An aspartate on a helix of the target, a DUF3253 domain-containing protein from leotiomyceta fungi, sat in a cradle of nanobody side chains: arginine paired with its charge, while tryptophan and serine gave it hydrogen bonds. All structures and binding changes described here were computed, not measured.

Target: MPTPQNPLHTHLIRLLDARAYPKTICPSEVARALSASELQALDASEWRDVMPAIREAVWEMRDRGEVEIMQRGEVLGSEVGLEDVRGPIRVRLVRGNES

Starting nanobody: QVQLVESGGALVQPGGSLRLSCAASGFTSGITLTRWYRQAPGKEREWVAGIWIAVNYMSYEDSVEGRFTISRDDARNTVYLQMNSLKPEDTAVYYCAALVPIRRGTGRWYWGQGTQVTVSS

Predicted complex (target, then binder):
Amino acid sequence: MPTPQNPLHTHLIRLLDARAYPKTICPSEVARALSASELQALDASEWRDVMPAIREAVWEMRDRGEVEIMQRGEVLGSEVGLEDVRGPIRVRLVRGNES
Amino acid sequence: QVQLVESGGALVQPGGSLRLSCAASGFTSGITLTRWYRQAPGKEREWVAGIWIAVNYMSYEDSVEGRFTISRDDARNTVYLQMNSLKPEDTAVYYCAALVPIRRGTGRWYWGQGTQVTVSS
């Protein structure tokens, strides 16, 4: 079943796909990649307005085992929820066989 | 456990088309992401395309976008890579890989053994 593509998800996935492990992305990279028309479609005045939605998407991906979330160089444990975290985070796909 | 078997690799002329298959068996309902990678002789393995199951989103590496299409057949537990307008630069062993959660917040990649694609006159 096709789902309408959300430009926020599009940029998040594109950046994750392009960033080779162990490198990370941050949510602000995703937000800043949105064009003016994409921001308007999301009812956002500026890129910072979409930061909460990006963080929600990241935690959903983490819960599915797709990404790991890092803070201060440490991978956050699976018990750490979105509401428990303050400050900047980094995100990357879980480790593949990229030796 | 998930097992992946690639097929469909062949020798083809430049400009030709091929369809690769990645047949999955085992606990296939747990797959959240399937990717195609390729590795040319003497080069590092590179990502080609992916299909993200939860959001039903397909993504492609820049050099193949517009030429390659990834798709799924859930009834057959198979992911396809349709490759059109093939170039000699597409010559490589193509691998599929699947990401499966093994516990909340932790996933594991499973890999096939690869299928050879050769684009040559």

Residues are numbered sequentially along each chain, without an antibody scheme. The aspartate was target Asp17, held by binder Arg35, Trp52 and Ser59, with framework Trp47 alongside. The nanobody's CDR3 loop reached across to target Asp63, Glu66 and Val94. Each mutant was made from, and compared with, the best design up to that point, called the baseline.

## Arg35Gln and Gly107Asn

Binder Arg35, in CDR1, formed the salt bridge to target Asp17, while Gly107, in CDR3, grazed target Gly65 and Val94. The mutant came out far behind in the prediction, with no reliable placement on the target. Neutral glutamine cannot keep a salt bridge, a plausible cost, though the asparagine may also have contributed.

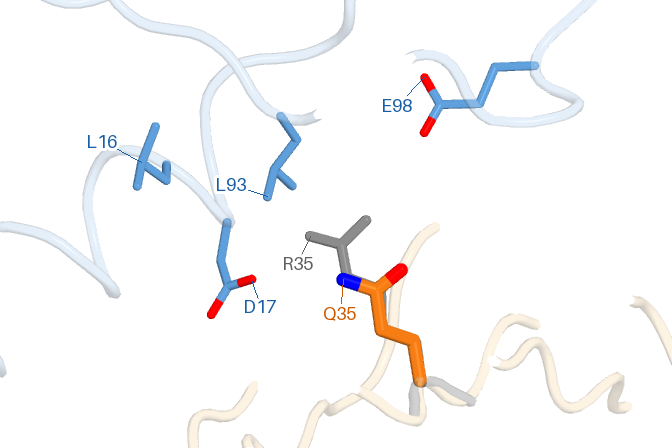
Arg35Gln laid onto the baseline pose, with the old side chain gray, the new one orange and target Leu16, Asp17, Leu93 and Glu98 blue. Throughout, dashed lines are the polar contacts of just the one model drawn; some don't hold up in repeat predictions, and the text doesn't count them.

## Leu33Pro and Arg104Asn

In CDR1, Leu33 only brushed target Leu93. In CDR3, Arg104 paired with target Asp63 and hydrogen-bonded to the Ser78 backbone, despite the target's nearby Arg62. Replacing both was predicted to be severely damaging, and no dependable complex emerged. Proline may have distorted CDR1, and asparagine lacks arginine's reach and charge.

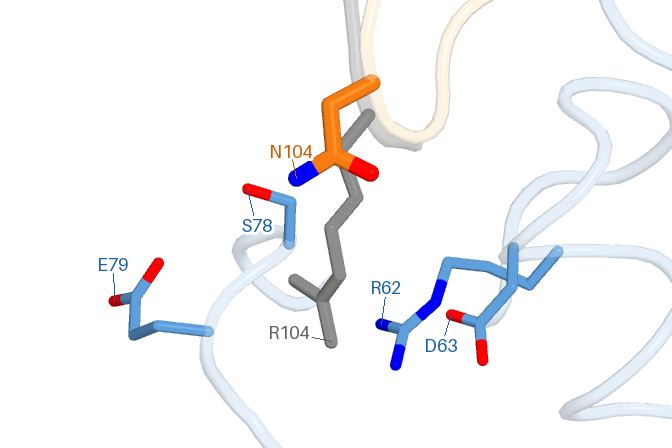
Arg104Asn with target Arg62, Asp63, Ser78 and Glu79.

## Ser59Lys and Trp109Gln

Ser59, in CDR2, hydrogen-bonded to target Asp17. Trp109, in CDR3, lay against target Gly96 and bonded to the backbone of target Val94. This pair fell far behind in the prediction, leaving the binding mode uncertain. Lysine's charge suits an aspartate, but its length may not have fitted, and glutamine gave up a broad packing surface.

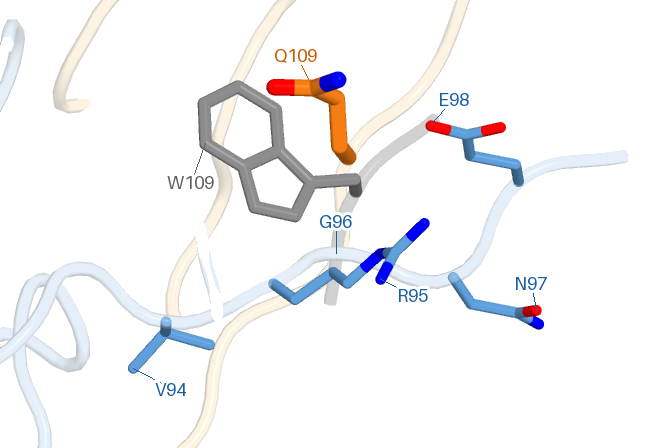
Trp109Gln beside target Val94 through Glu98.

## Arg104Asn and Gly107His

Both substitutions fell in CDR3, where Arg104 bridged to target Asp63 and Gly107 skimmed target Gly65 and Val94. The predicted damage was large, and the nanobody could not be placed with confidence. The lost charge, a ring crowding the loop, or both could have been responsible.

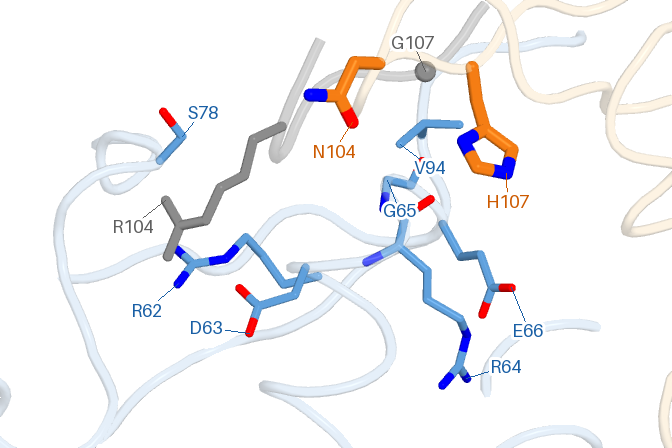
Gly107His and Arg104Asn with target Arg62 through Glu66, Ser78 and Val94.

## Ser59Tyr and Gly107Leu

Two small binder residues grew here: Ser59, bonded to target Asp17, and Gly107, just within reach of target Gly65 and Val94. The prediction put the mutant far behind. Its contacts were unresolved, but one or both sites probably lacked room for the added bulk.

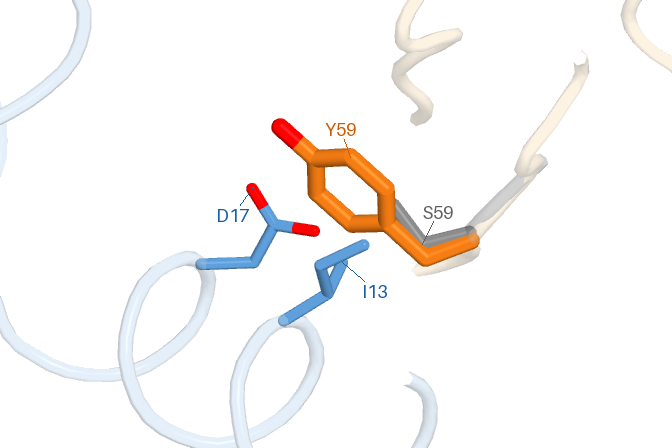
Ser59Tyr laid onto the baseline pose near target Ile13 and Asp17.

## Trp52Lys and Pro101Trp

Trp52, in CDR2, spread across target Ile13, Asp17, Met61, Glu66 and Leu93, hydrogen-bonding to the aspartate. Pro101, in CDR3, hardly met target Arg64. Together the substitutions were predicted to be highly damaging, with no convincing docking. A flexible lysine seemed a poor cover for that largely hydrophobic patch, although the new tryptophan's effect could not be separated.

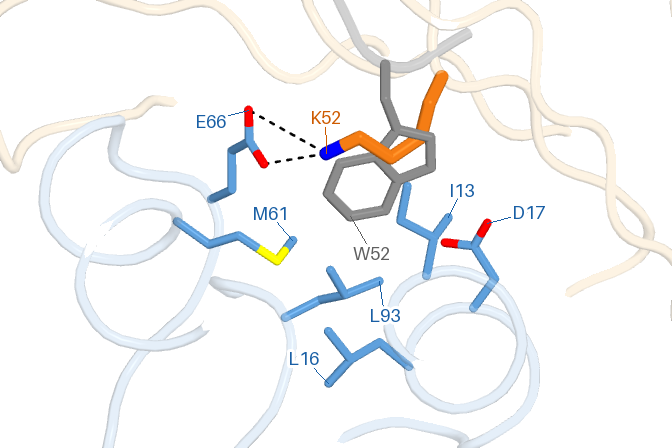
Trp52Lys among target Ile13, Asp17, Met61, Glu66 and Leu93.

## Thr32Ala and Trp52Phe

Thr32, in CDR1, rested against target Glu66, which binder Trp52 also touched along with the patch around target Asp17. The mutant trailed far behind in the prediction and had no trustworthy orientation. Phenylalanine is aromatic but smaller, and lacks tryptophan's hydrogen-bonding NH. That may have mattered, as may trimming the threonine.

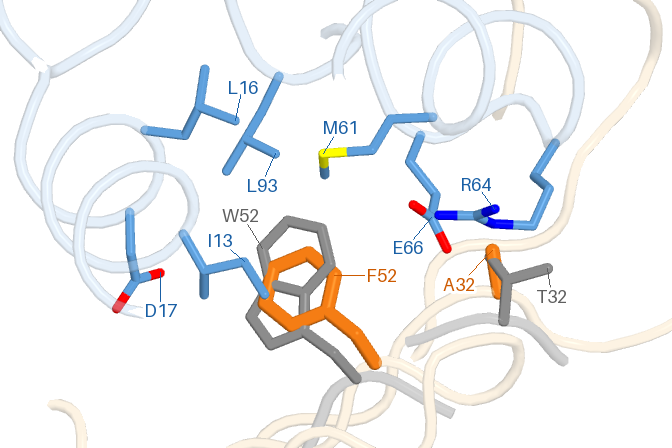
Trp52Phe and Thr32Ala with target Ile13, Asp17, Met61 and Glu66.

## Val55Phe and Gly107Ile

Val55, in CDR2, made glancing contact with target Thr3 and Ile13, as binder Gly107 did with target Gly65 and Val94. Enlarging both was predicted to be very damaging. No clear interface remained, suggesting that light contact need not mean room for a large side chain.

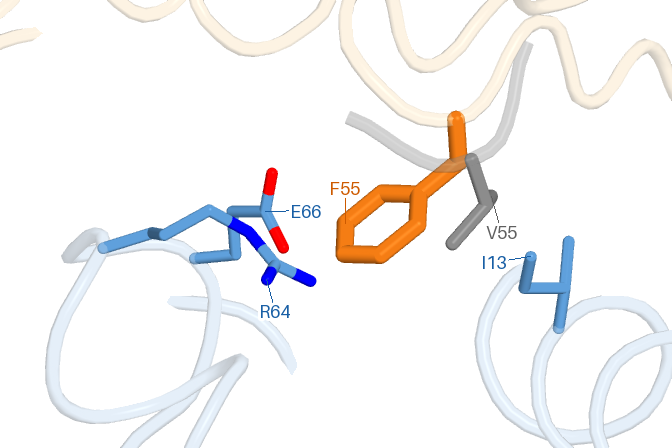
Val55Phe laid onto the baseline pose near target Ile13, Arg64 and Glu66.

## Trp52Lys and Arg104Asn

This mutant combined substitutions at binder Trp52, which covered target Ile13, Asp17 and Met61, and binder Arg104, the partner of target Asp63. It came out far behind in the prediction, without a settled position. The likely cost was losing packing and a salt bridge at once.

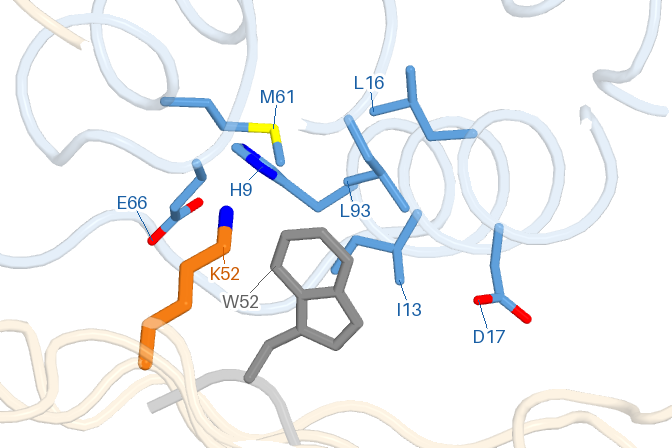
Trp52Lys with target His9, Ile13, Asp17, Met61 and Leu93.

## Thr32Gln and Leu99Gln

Binder Thr32 and Leu99 both leaned on target Glu66, and the CDR3 leucine also met target Val94. The glutamines were predicted to be strongly damaging. Their contacts could not be assigned, but long polar side chains may have been poor replacements for compact packing groups.

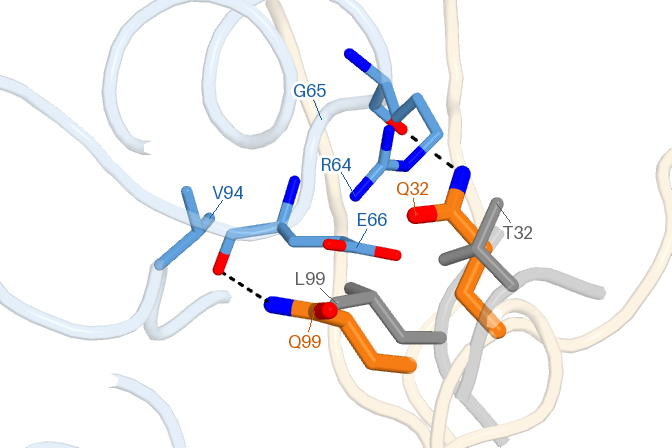
Leu99Gln and Thr32Gln with target Arg64, Gly65, Glu66 and Val94.

## Ala54Glu and Val55Leu

In CDR2, Ala54 lay against target Arg64, and Val55 grazed target Thr3 and Ile13. These substitutions were predicted to be tolerated, finishing about level, and the starting design remained the baseline.

Glu54 still packed against target Arg64, without forming a salt bridge, and Leu55 settled onto target Ile13. Meanwhile binder Tyr57 lost target Gln5, and binder Arg104 lost its bond to target Ser78. Gains and losses may have cancelled.

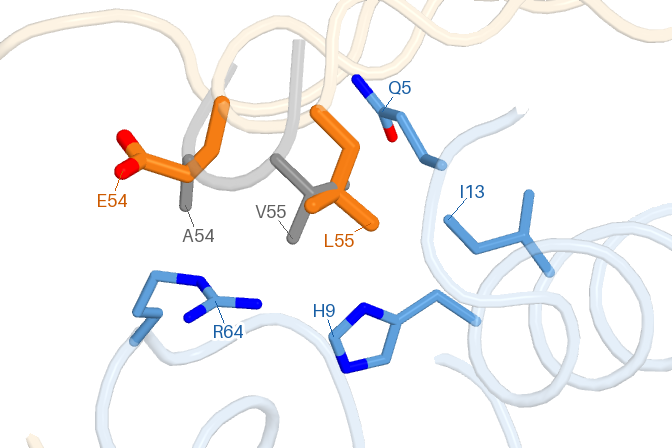
Val55Leu and Ala54Glu with target Gln5, His9, Ile13 and Arg64.

## Leu99Asp and Arg104Leu

Binder Leu99 contacted target Glu66 and Val94, while Arg104 supplied the positive charge opposite target Asp63. In the prediction this mutant dropped far behind, with no credible complex. Both changes made CDR3 more negative, which probably suited these acidic target residues poorly.

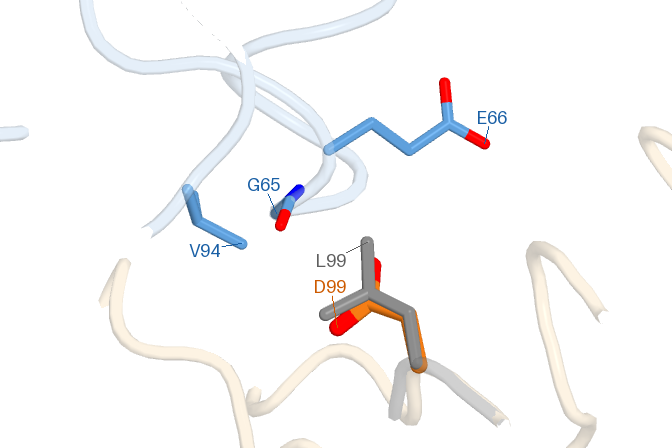
Leu99Asp laid onto the baseline pose near target Gly65, Glu66 and Val94.

## Val55Ala and Thr106Pro

Binder Val55 sat at the fringe of target Thr3 and Ile13, and Thr106, in CDR3, scarcely reached target Gly65. The mutant came out ahead in the prediction and became the baseline.

Pro106 packed against target Val94, while Ala55 only brushed target Pro4 and Ile13. Binder Thr32 gained a hydrogen bond to target Glu66, and Tyr57 gained packing against target Arg14 and Asp17. Binder Trp47, Trp52 and Ala54 lost their packing against target Asp17, Glu66 and Arg64, respectively. Proline may have steadied CDR3, but neither substitution was tested alone.

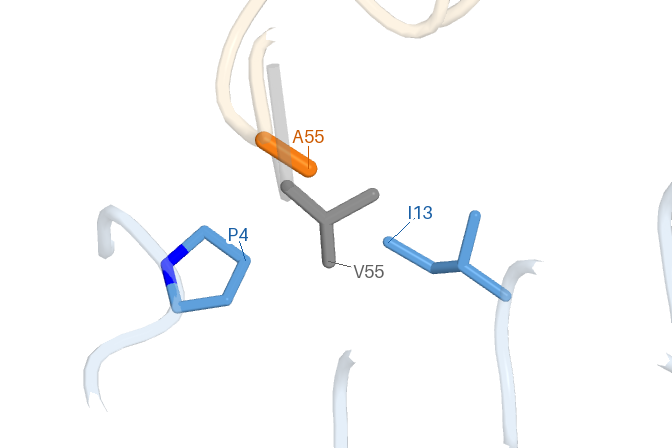
Val55Ala near target Pro4 and Ile13, with the old binder laid onto the new pose.

## Pro106Val and Gly107Ala

In the new baseline, binder Pro106 rested on target Val94, and Gly107 shared a backbone hydrogen bond with target Gly65. Changing both was predicted to be advantageous, and the pair was carried forward along with Ala55.

Val106 lightly touched target Arg64 and Gly65, and Ala107 packed against that glycine in place of the hydrogen bond. Binder Gly105 gained a backbone bond to target Asp63, and Leu99 gained packing against target Glu66. The loop seemed to have reseated, perhaps accommodating a methyl group at 107 where larger groups had been too much.

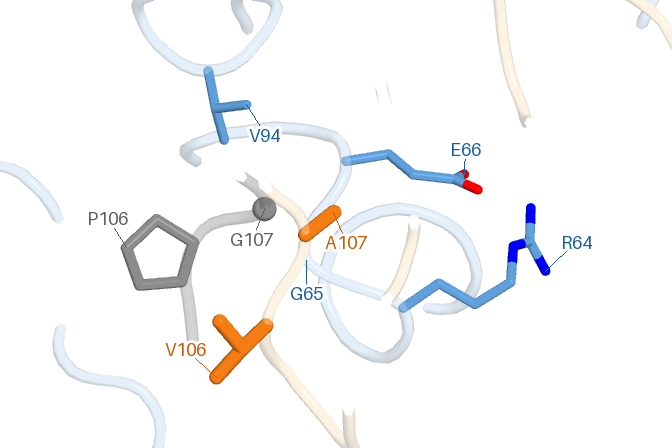
Gly107Ala and Pro106Val with target Arg64, Gly65, Glu66 and Val94.

## Thr32His and Trp109His

Binder Thr32 now both packed against and hydrogen-bonded to target Glu66. Trp109 lay along target Val94, Arg95 and Gly96, keeping its bond to the backbone. The histidines landed far behind in the prediction, with no reliable arrangement. That ring may have been too large at 32, too small at 109, or both.

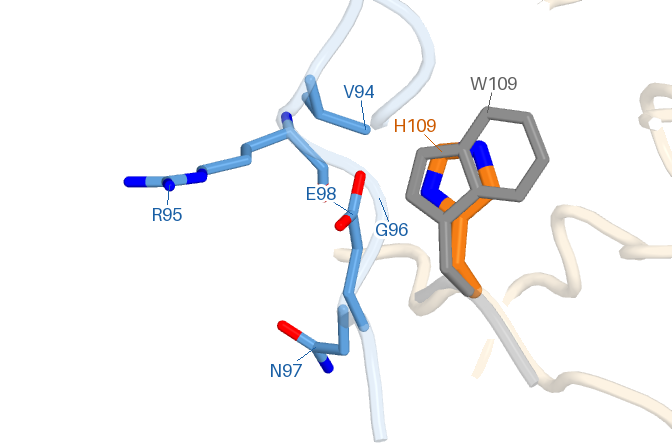
Trp109His beside target Val94 through Glu98.

## Trp52Ile and Leu99Glu

Binder Trp52 bonded to target Asp17 and covered target Ile13, Met61 and Leu93, while Leu99 met target Glu66 and Val94. The substitutions were predicted to be damaging, so the baseline stood.

The nanobody adopted a different pose, in which Ile52 had no consistent target contact. Glu99 packed against and hydrogen-bonded to target Ser78, close to the like charge of target Glu79. These new bonds apparently did not make up for the original interface.

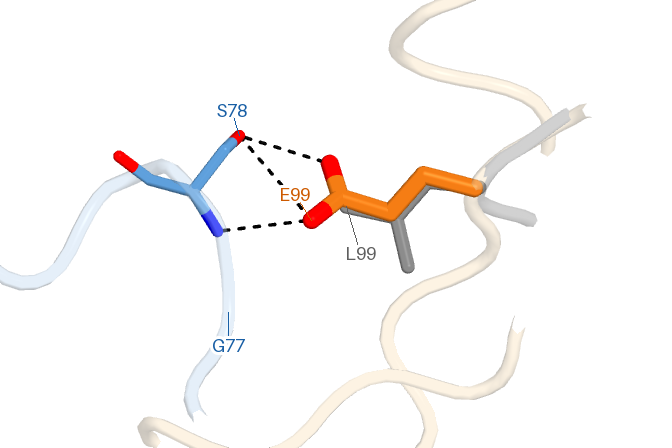
Leu99Glu near target Gly77 and Ser78, with the old binder laid onto the new pose.

## Ser59Asn and Trp109Thr

Binder Ser59 donated a hydrogen bond to target Asp17, and Trp109 covered the target loop from Val94 to Gly96. Predicted binding fell far behind, and the docking was uncertain. Both replacements can form hydrogen bonds, but asparagine may have had unsuitable geometry, and threonine probably could not span the loop.

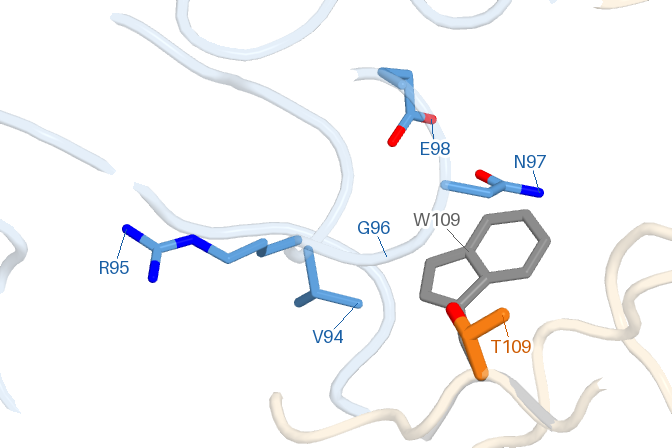
Trp109Thr laid onto the baseline pose beside target Val94 through Glu98.

## Ala55Val and Tyr57Val

In CDR2, Ala55 skimmed target Gln5 and Ile13, while Tyr57 lay across target Ile13, Arg14 and Asp17. The prediction placed this mutant ahead, making it the baseline.

The pose shifted, bringing both valines against target His9 and keeping position 57 on target Ile13. Binder Arg35 gained packing against target Leu93, and Trp47 and Trp52 regained target Asp17 and Glu66, respectively, though framework Trp111 lost target Asn97. Compact, branched side chains may have let CDR2 sit more snugly against the helix.

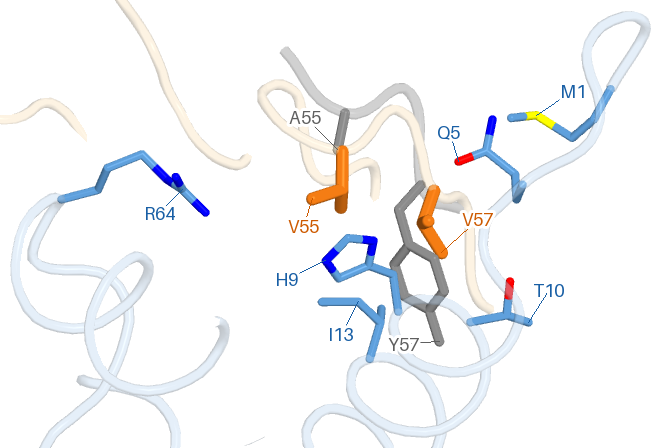
Tyr57Val and Ala55Val near target Gln5, His9, Thr10 and Ile13, with the old binder laid onto the new pose.

## The design and its target

That last mutant was the best overall, far ahead of the start in the prediction and with a confidently modelled interface. Position 55 had returned to valine, so its net substitutions were Tyr57Val, Thr106Val and Gly107Ala.

Final nanobody: QVQLVESGGALVQPGGSLRLSCAASGFTSGITLTRWYRQAPGKEREWVAGIWIAVNVMSYEDSVEGRFTISRDDARNTVYLQMNSLKPEDTAVYYCAALVPIRRGVARWYWGQGTQVTVSS

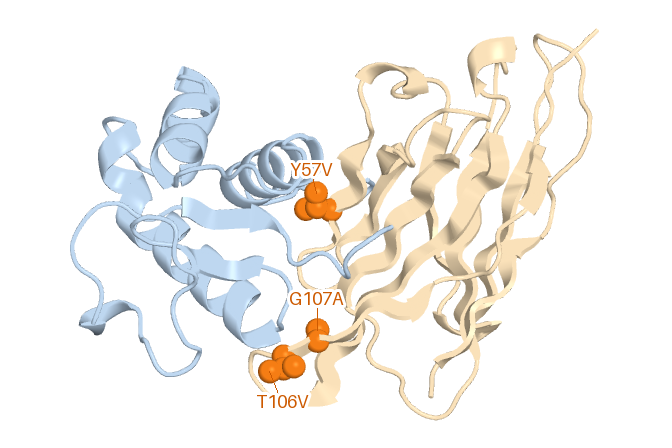
The final complex, with the target pale blue, the binder pale orange and the side chains that differ from the start as orange spheres.

Because substitutions came in pairs, preferences at single positions remain inferences. The predictions favored a binder that surrounded target Asp17 with a positive Arg35, a small hydrogen-bonding Ser59 and Trp52, whose ring also covered target Ile13, Met61 and Leu93. They also favored keeping binder Thr32 and a hydrophobic Leu99 against target Glu66, Arg104 opposite target Asp63, and a broad Trp109 along the target's Val94 loop.

Around those anchors, the predictions favored modest nonpolar side chains: valines at binder positions 55 and 57 against the helix, and valine and alanine at 106 and 107 beside target Gly65. They disfavored replacing Trp52 or Trp109, removing either salt bridge, making position 99 polar or acidic, and putting bulky groups at 59 or 107.